# Side-chain replacements in a minibinder against EutN

The target is the bacterial ethanolamine utilization protein EutN: MQAARVLGNATSTVKHRTLENLKLLICQPLTADGKSPDGAPLVAVDRFGAGAGELVMLTSDGSAVKEMFSVENSPIRWAVLGLLDE

The starting design is a minibinder of 93 residues: SNYSLSDFAANVTVVDKDTGEEVPHEVTLSAEDGILTVNVTLIGYVDVDLLVLILASYEKDGKVTILGVEIFFVKKENGKIREFEREFSYPNN

Every structure and outcome here is a computed prediction, and none comes from measurement.

## The site

On EutN, the strand residues Ile26, Leu42 and Val43 form a nonpolar surface together with Ala10 and Pro41. The binder covers it with Leu53, Leu55 and Ser57 from strand 4 and with Val64, Ile66 and Val69 from strand 5. Binder Leu51 lies against target His16 and Pro75, and binder Ile71 against target Leu19. From strand 1, binder Thr13 and Val15 also meet target Pro75.

Among the polar contacts, binder Asn11 hydrogen-bonds to the backbone of target Pro41, while a binder loop carrying Asp18, Gly20 and Glu22 engages target Asn73 and Arg77.

Each candidate is made from the parent sequence, meaning the best design so far, and is compared with it. All replacements are in the binder.

## V52I and E70S

The candidate carrying V52I and E70S scores below the parent sequence. Val52 on strand 4 only grazes target Pro75, as Glu70 on strand 5 grazes target Thr13, yet the altered binder cannot be placed reliably on EutN. Such marginal contacts do not explain the loss, and neither replacement can be singled out.

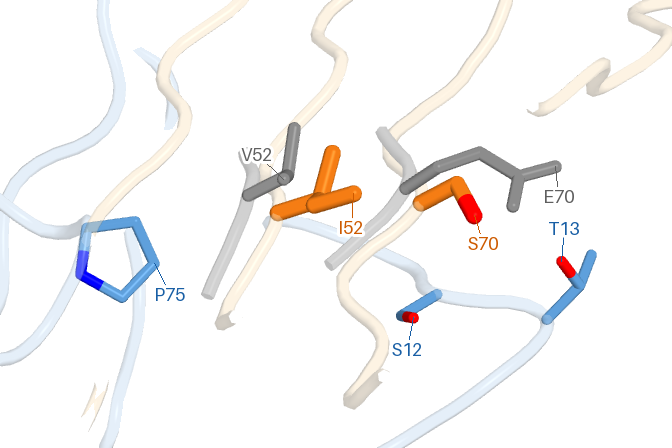
V52I and E70S are shown with target Ser12, Thr13 and Pro75, with old side chains in gray, new ones in orange and target residues in blue. These views use one predicted model apiece and draw its polar contacts as dashes; the description keeps to bonds found in a majority of the models.

## K17R and G20I

Together, K17R and G20I are predicted to be deleterious. In the parent loop, Lys17 brushes target Asn73, and the backbone of Gly20 hydrogen-bonds to target Asn73 and Arg77. The candidate has no dependable binding geometry. Glycine allows backbone angles that isoleucine resists, so the loop may be distorted, although K17R could also contribute.

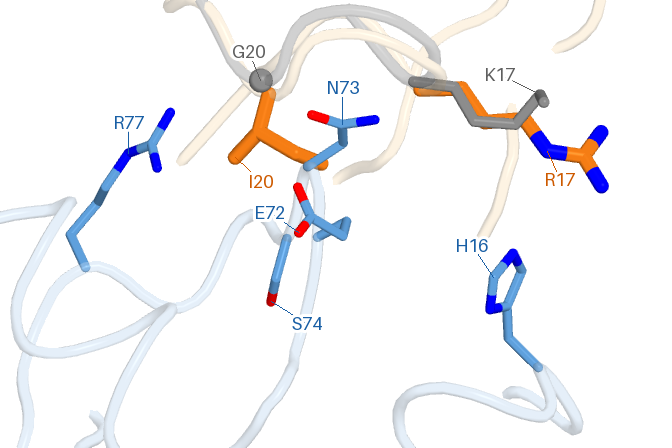
K17R and G20I appear with target residues including Asn73, Ser74 and Arg77.

## E21L

E21L is predicted to be neutral, and the parent sequence is kept. Neither glutamate nor leucine at this loop position makes a lasting contact with EutN. Added nonpolar surface presumably earns nothing when it has no partner to be buried against.

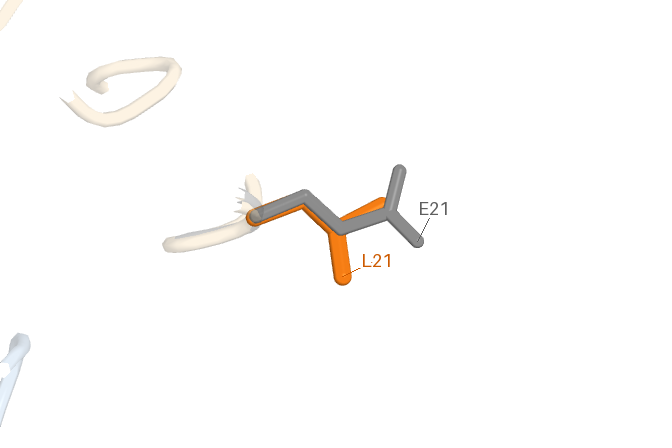
E21L is shown with no target residue near enough to draw.

## T19L and I71L

The pair T19L and I71L is predicted to be tolerated, without a gain that would carry it forward. Loop position 19 loses its faint contact with target Asn73. On strand 5, Ile71 rests against target Leu19 and shares a backbone hydrogen bond with target Val14, whereas Leu71 meets target Ile26, Pro41, Leu42 and Val43.

The binder has moved, bringing its Lys63 against target Glu72 and its Val69 against target Pro75 and Ile76. Similar outcomes can therefore conceal different modelled interfaces.

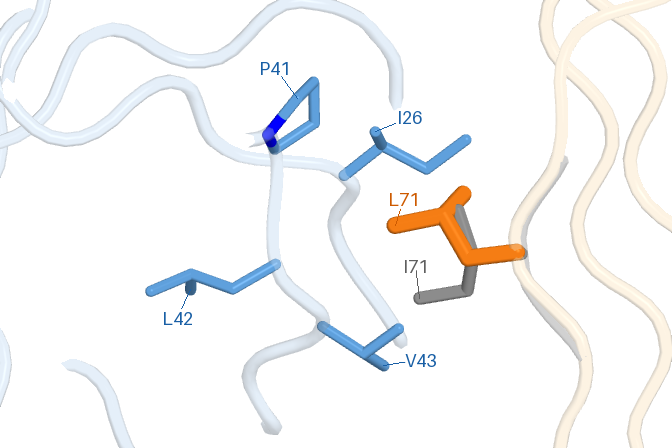
I71L is drawn with target Ile26, Pro41, Leu42 and Val43.

## L53Y and L55K

Combining L53Y with L55K is expected to reduce affinity. On strand 4, Leu53 bridges target Val43 and Pro75, while Leu55 nestles among target Ile26, Pro41, Leu42 and Val43. No trustworthy complex emerges for the candidate. Burying a lysine charge is generally costly and tyrosine needs more room than leucine, so either could be responsible.

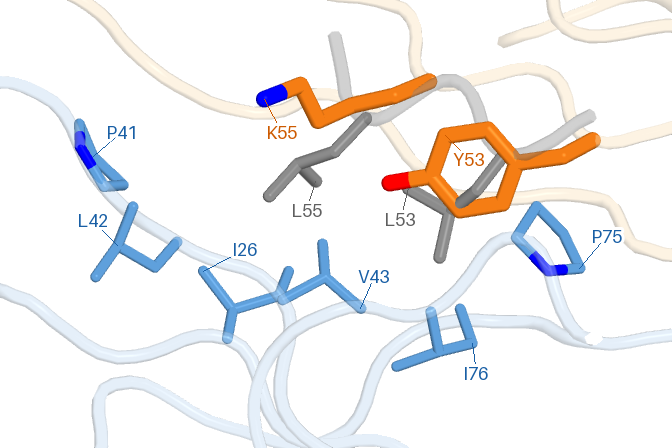
L53Y and L55K are shown with target Ile26, Pro41, Leu42, Val43, Pro75 and Ile76.

## L55I

On its own, L55I is predicted to be damaging. The fit of Leu55 against target Ile26, Pro41, Leu42 and Val43 gives way to an uncertain placement of the binder. Isoleucine matches leucine in size and is similarly nonpolar, but it branches closer to the backbone, which suggests that shape matters at this position.

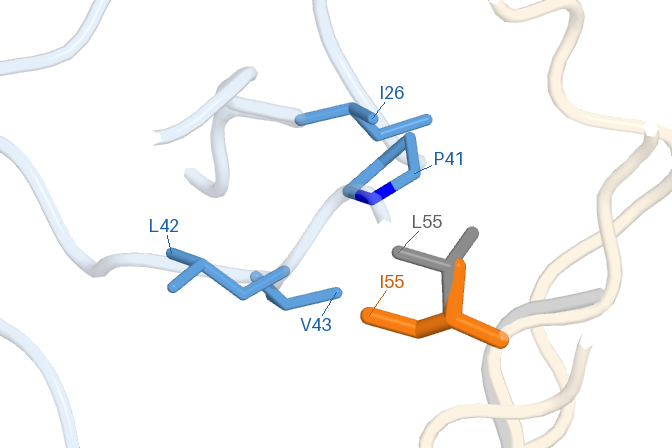
L55I appears beside target Ile26, Pro41, Leu42 and Val43.

## I71R

With I71R, the candidate scores below the parent sequence. Ile71 offers target Leu19 a nonpolar partner and bonds through its backbone to target Val14, while the contacts of Arg71 cannot be assigned with confidence. Since leucine is tolerated here alongside T19L, the length or charge of arginine is a plausible cause.

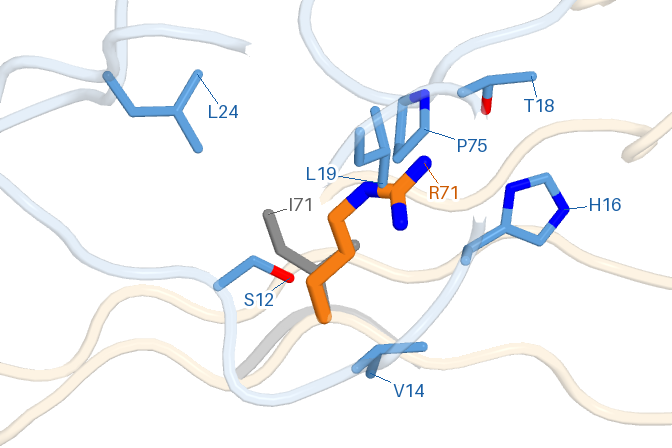
I71R is shown among target residues including Val14, His16, Leu19 and Leu24.

## I66L

I66L scores about level with the parent sequence and is not retained. Leu66 on strand 5 preserves the contacts with target Ile26 and Pro41 and also reaches target Leu7. The binder shifts, however, and its Val69 parts from target Val43. The gain and the loss may offset each other.

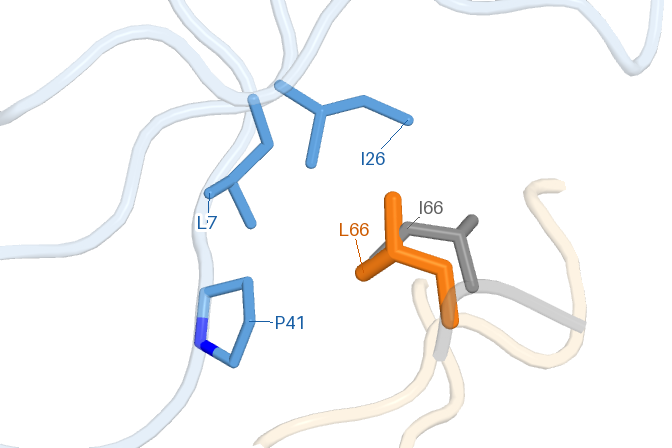
I66L is drawn with target Leu7, Ile26 and Pro41.

## L55W

The replacement L55W is expected to reduce affinity. Where leucine sits against target Ile26, Pro41, Leu42 and Val43, tryptophan leaves the binder without a convincing docked position. Its broad, rigid ring is probably too bulky for the space, even though it is largely nonpolar.

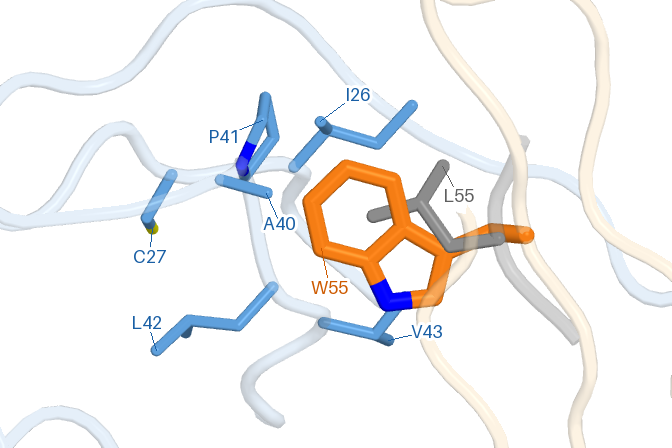
L55W appears with target residues including Ile26, Pro41, Leu42 and Val43.

## T19G and L55E

T19G with L55E is predicted to be deleterious. In the parent sequence, Thr19 only skims target Asn73, whereas Leu55 is well seated on the nonpolar surface around target Val43. The candidate's binding mode is unresolved. A carboxylate on that surface seems the likelier problem, though glycine could also loosen the loop.

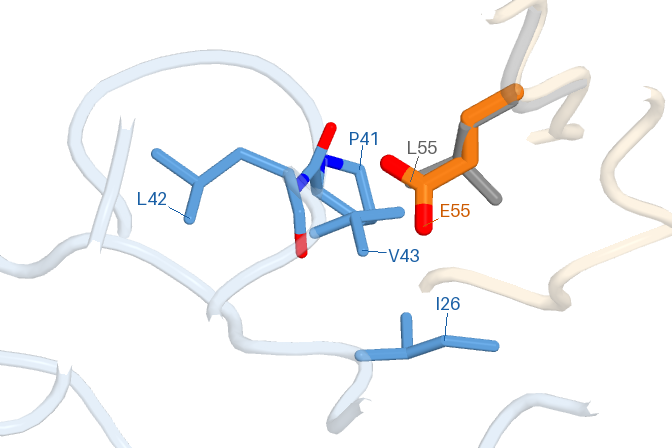
L55E is shown with target Ile26, Pro41, Leu42 and Val43.

## E21Q

E21Q is expected to leave affinity essentially unchanged, so the parent sequence stands. Like glutamate and leucine, glutamine at this loop position finds no consistent partner on EutN. The negative charge here appears dispensable.

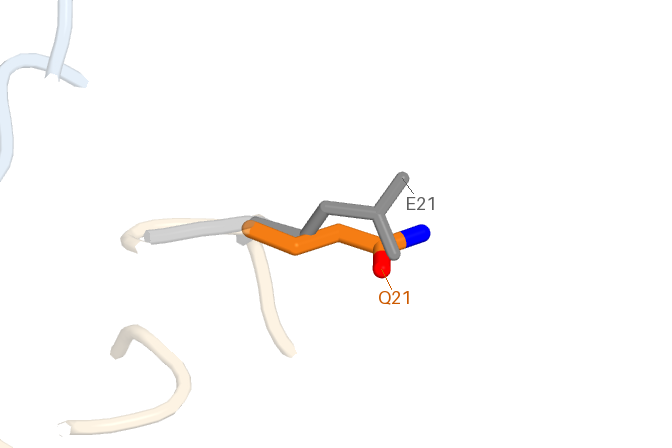
E21Q is drawn without target residues, as none lies close enough.

## E59K

E59K is expected to enhance affinity greatly, and this candidate becomes the parent sequence. Glu59 on strand 4 has no persistent contact with EutN. Lys59 just reaches target Pro37, and the binder settles into a shifted position.

So light a contact does not explain so large an effect. Reversing the charge may improve longer-range electrostatics or favor a different seating of the binder, but both ideas are conjecture.

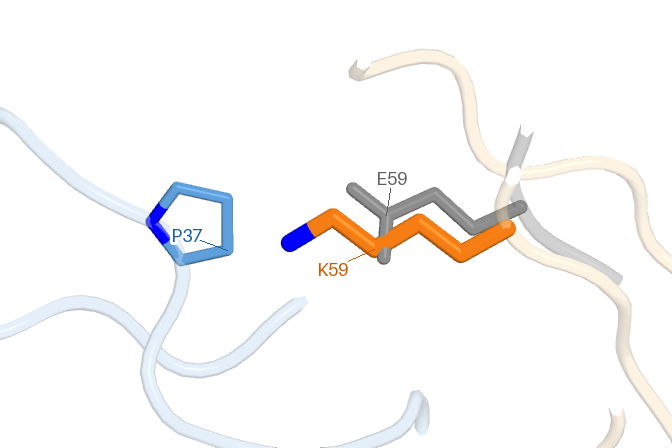
E59K is shown beside target Pro37.

## A9L and L55H

The candidate with A9L and L55H scores far below the new parent sequence. On strand 1, Ala9 grazes target Ala40, and Leu9 adds only a glancing contact with target Pro41. His55 still meets target Ile26, Pro41 and Val43 but loses Leu42.

Elsewhere, binder Ile66 leaves target Pro41 and binder Ile71 leaves target Leu19, although binder Lys17 gains a backbone hydrogen bond to target Asn73. A polar ring may unsettle the nonpolar packing, in keeping with the other replacements at position 55, but a role for A9L cannot be excluded.

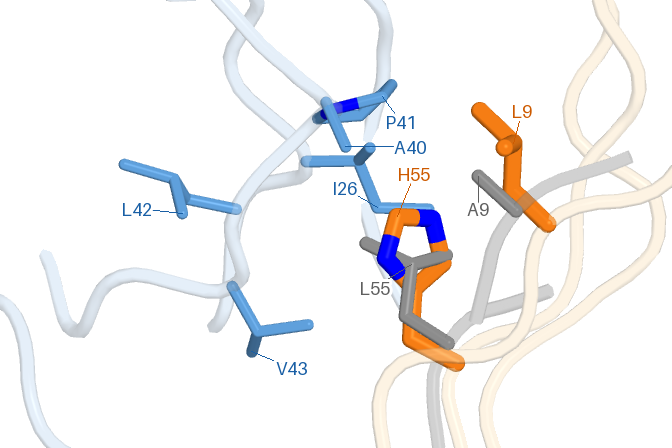
A9L and L55H appear with target Ile26, Ala40, Pro41, Leu42 and Val43.

## V15W and D18T

V15W together with D18T is predicted to be severely damaging. Val15 on strand 1 lies against target Ser74 and Pro75, and Trp15 spreads onto target Asn73 and Arg77 as well. Thr18 keeps the backbone hydrogen bond that Asp18 makes to target Asn73, but binder Gly20 loses its bond to target Arg77.

The large ring may crowd the loop's polar contacts, though its effect is not separated from that of D18T. Touching more of the target does not guarantee a better design.

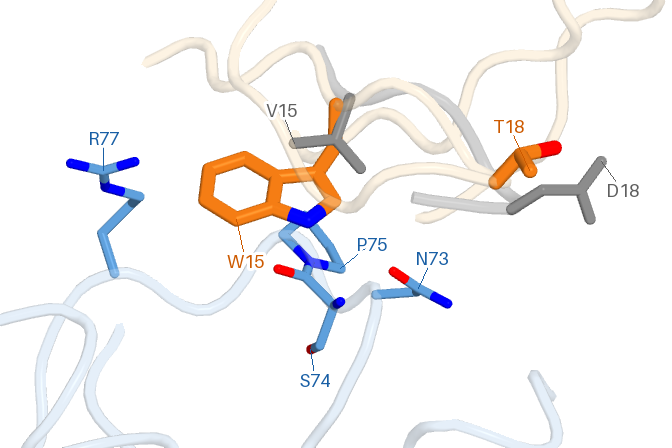
V15W and D18T are drawn with target Asn73, Ser74, Pro75 and Arg77.

## N11Q and L55I

Pairing N11Q with L55I is expected to reduce affinity sharply. Asn11 on strand 1 hydrogen-bonds to the backbone of target Pro41, while the longer Gln11 leans on target Ala40 instead. Ile55 retains target Pro41, Leu42 and Val43 but no longer reaches Ile26.

Each conservative replacement thus removes a specific contact. L55I alone is unfavorable in the earlier parent sequence, so it probably contributes here, while the share due to N11Q is unknown.

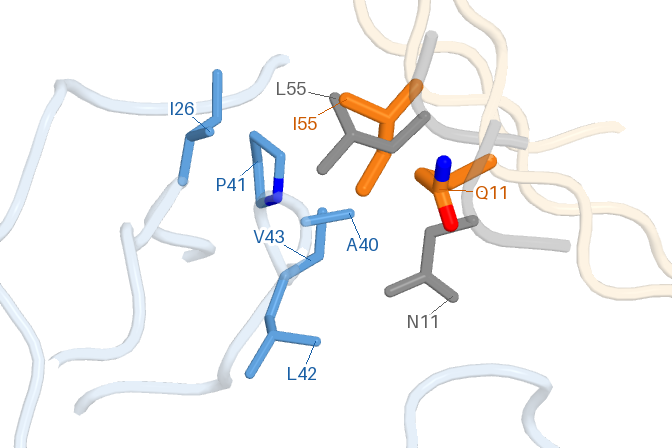
N11Q and L55I are shown with target Ile26, Ala40, Pro41, Leu42 and Val43.

## T19L and E70S

The combination of T19L and E70S scores below the parent sequence. Leu19 skims target Asn73 much as threonine does, and Ser70 gives up the faint contact of Glu70 with target Thr13. Binder Ile71 trades target Leu19 for Ser12, while binder Glu22 and Phe73 gain packing against target Arg77 and Val14, respectively.

Both candidates containing E70S fare worse, whereas T19L is tolerated with I71L. This casts suspicion on E70S, perhaps because it alters how strand 5 sits, but does not isolate it.

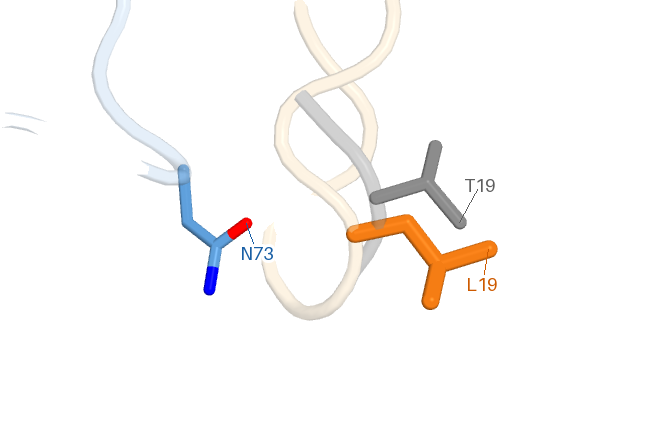
T19L appears next to target Asn73.

## L51F and F73E

L51F with F73E is predicted to be advantageous, and both join E59K in the parent sequence. On strand 4, Leu51 contacts target His16 and Pro75, and Phe51 extends this coverage to target Leu19 and Ser74. On strand 5, Glu73 stays against target His16, as Phe73 does, and adds a hydrogen bond to it. Binder Lys17 also gains a backbone hydrogen bond to target Asn73.

The aromatic ring plausibly fills space between two target loops, while glutamate gives the histidine a polar partner. Because the replacements arrive together, the credit belongs to the pair.

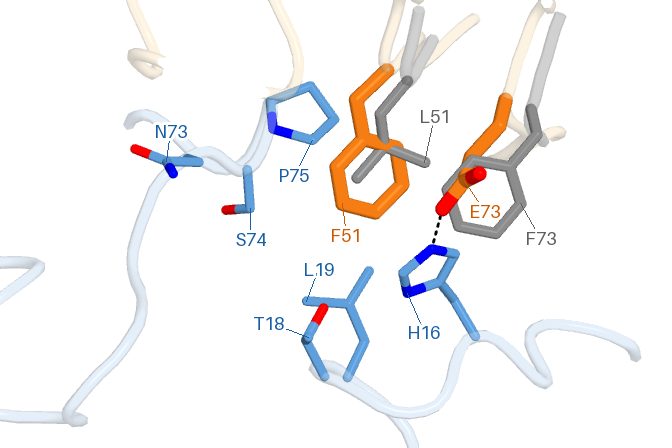
L51F and F73E are drawn with target His16, Thr18, Leu19, Asn73, Ser74 and Pro75.

## A9S

A9S is predicted to be neutral and is not adopted. Serine, like alanine, makes only slight contact with target Ala40. The added hydroxyl on strand 1 appears to bring neither a useful interaction nor a penalty.

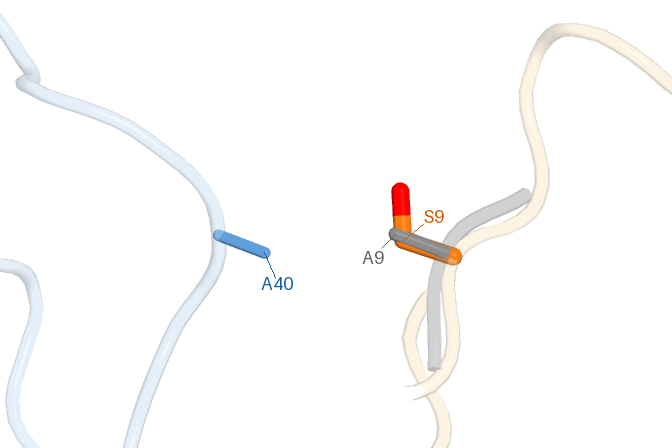
A9S is shown beside target Ala40.

## The resulting design

The best design overall carries L51F, E59K and F73E: SNYSLSDFAANVTVVDKDTGEEVPHEVTLSAEDGILTVNVTLIGYVDVDLFVLILASYKKDGKVTILGVEIFEVKKENGKIREFEREFSYPNN

It scores far above the starting design, and its interface is predicted with confidence.

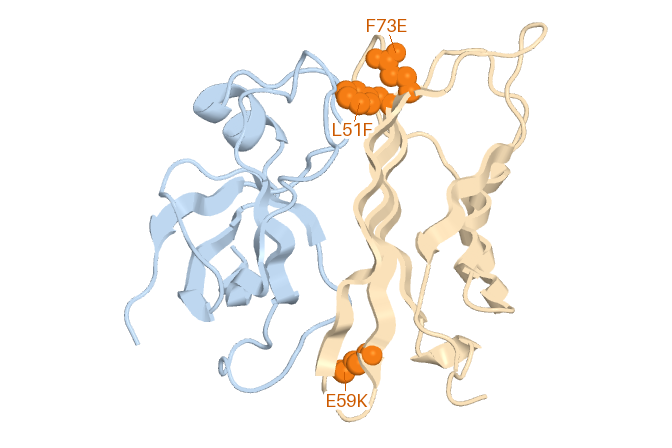
The whole final complex shows EutN in pale blue and the binder in pale orange, with the side chains changed by L51F, E59K and F73E as orange spheres.

## What EutN wants from a binder

The predictions favor medium-sized aliphatic side chains over target Ile26, Pro41, Leu42 and Val43, supplied by binder Leu53, Leu55, Val64, Ile66 and Val69. Position 55 appears to need leucine in particular, since every candidate that replaces it scores lower, including those with isoleucine or tryptophan alone. Around target His16 and Leu19, the favored binder arrangement is aromatic Phe51 paired with hydrogen-bonding Glu73, plus an aliphatic residue at position 71.

They also favor preserving the polar contacts: binder Asn11 to the backbone of target Pro41, the backbone of binder residues 17, 18 and 20 to target Asn73, and the salt bridge from binder Glu22 to target Arg77. Keeping binder Val15 and Gly20 small looks prudent, although that evidence comes from paired replacements. Lysine is strongly preferred to glutamate at binder position 59 despite its minimal contact, while position 21 accepts varied chemistry.

The models argue against charge, extra bulk or altered branching at binder position 55, against arginine at 71 and, less certainly, against serine at 70 and large side chains at 15 and 20.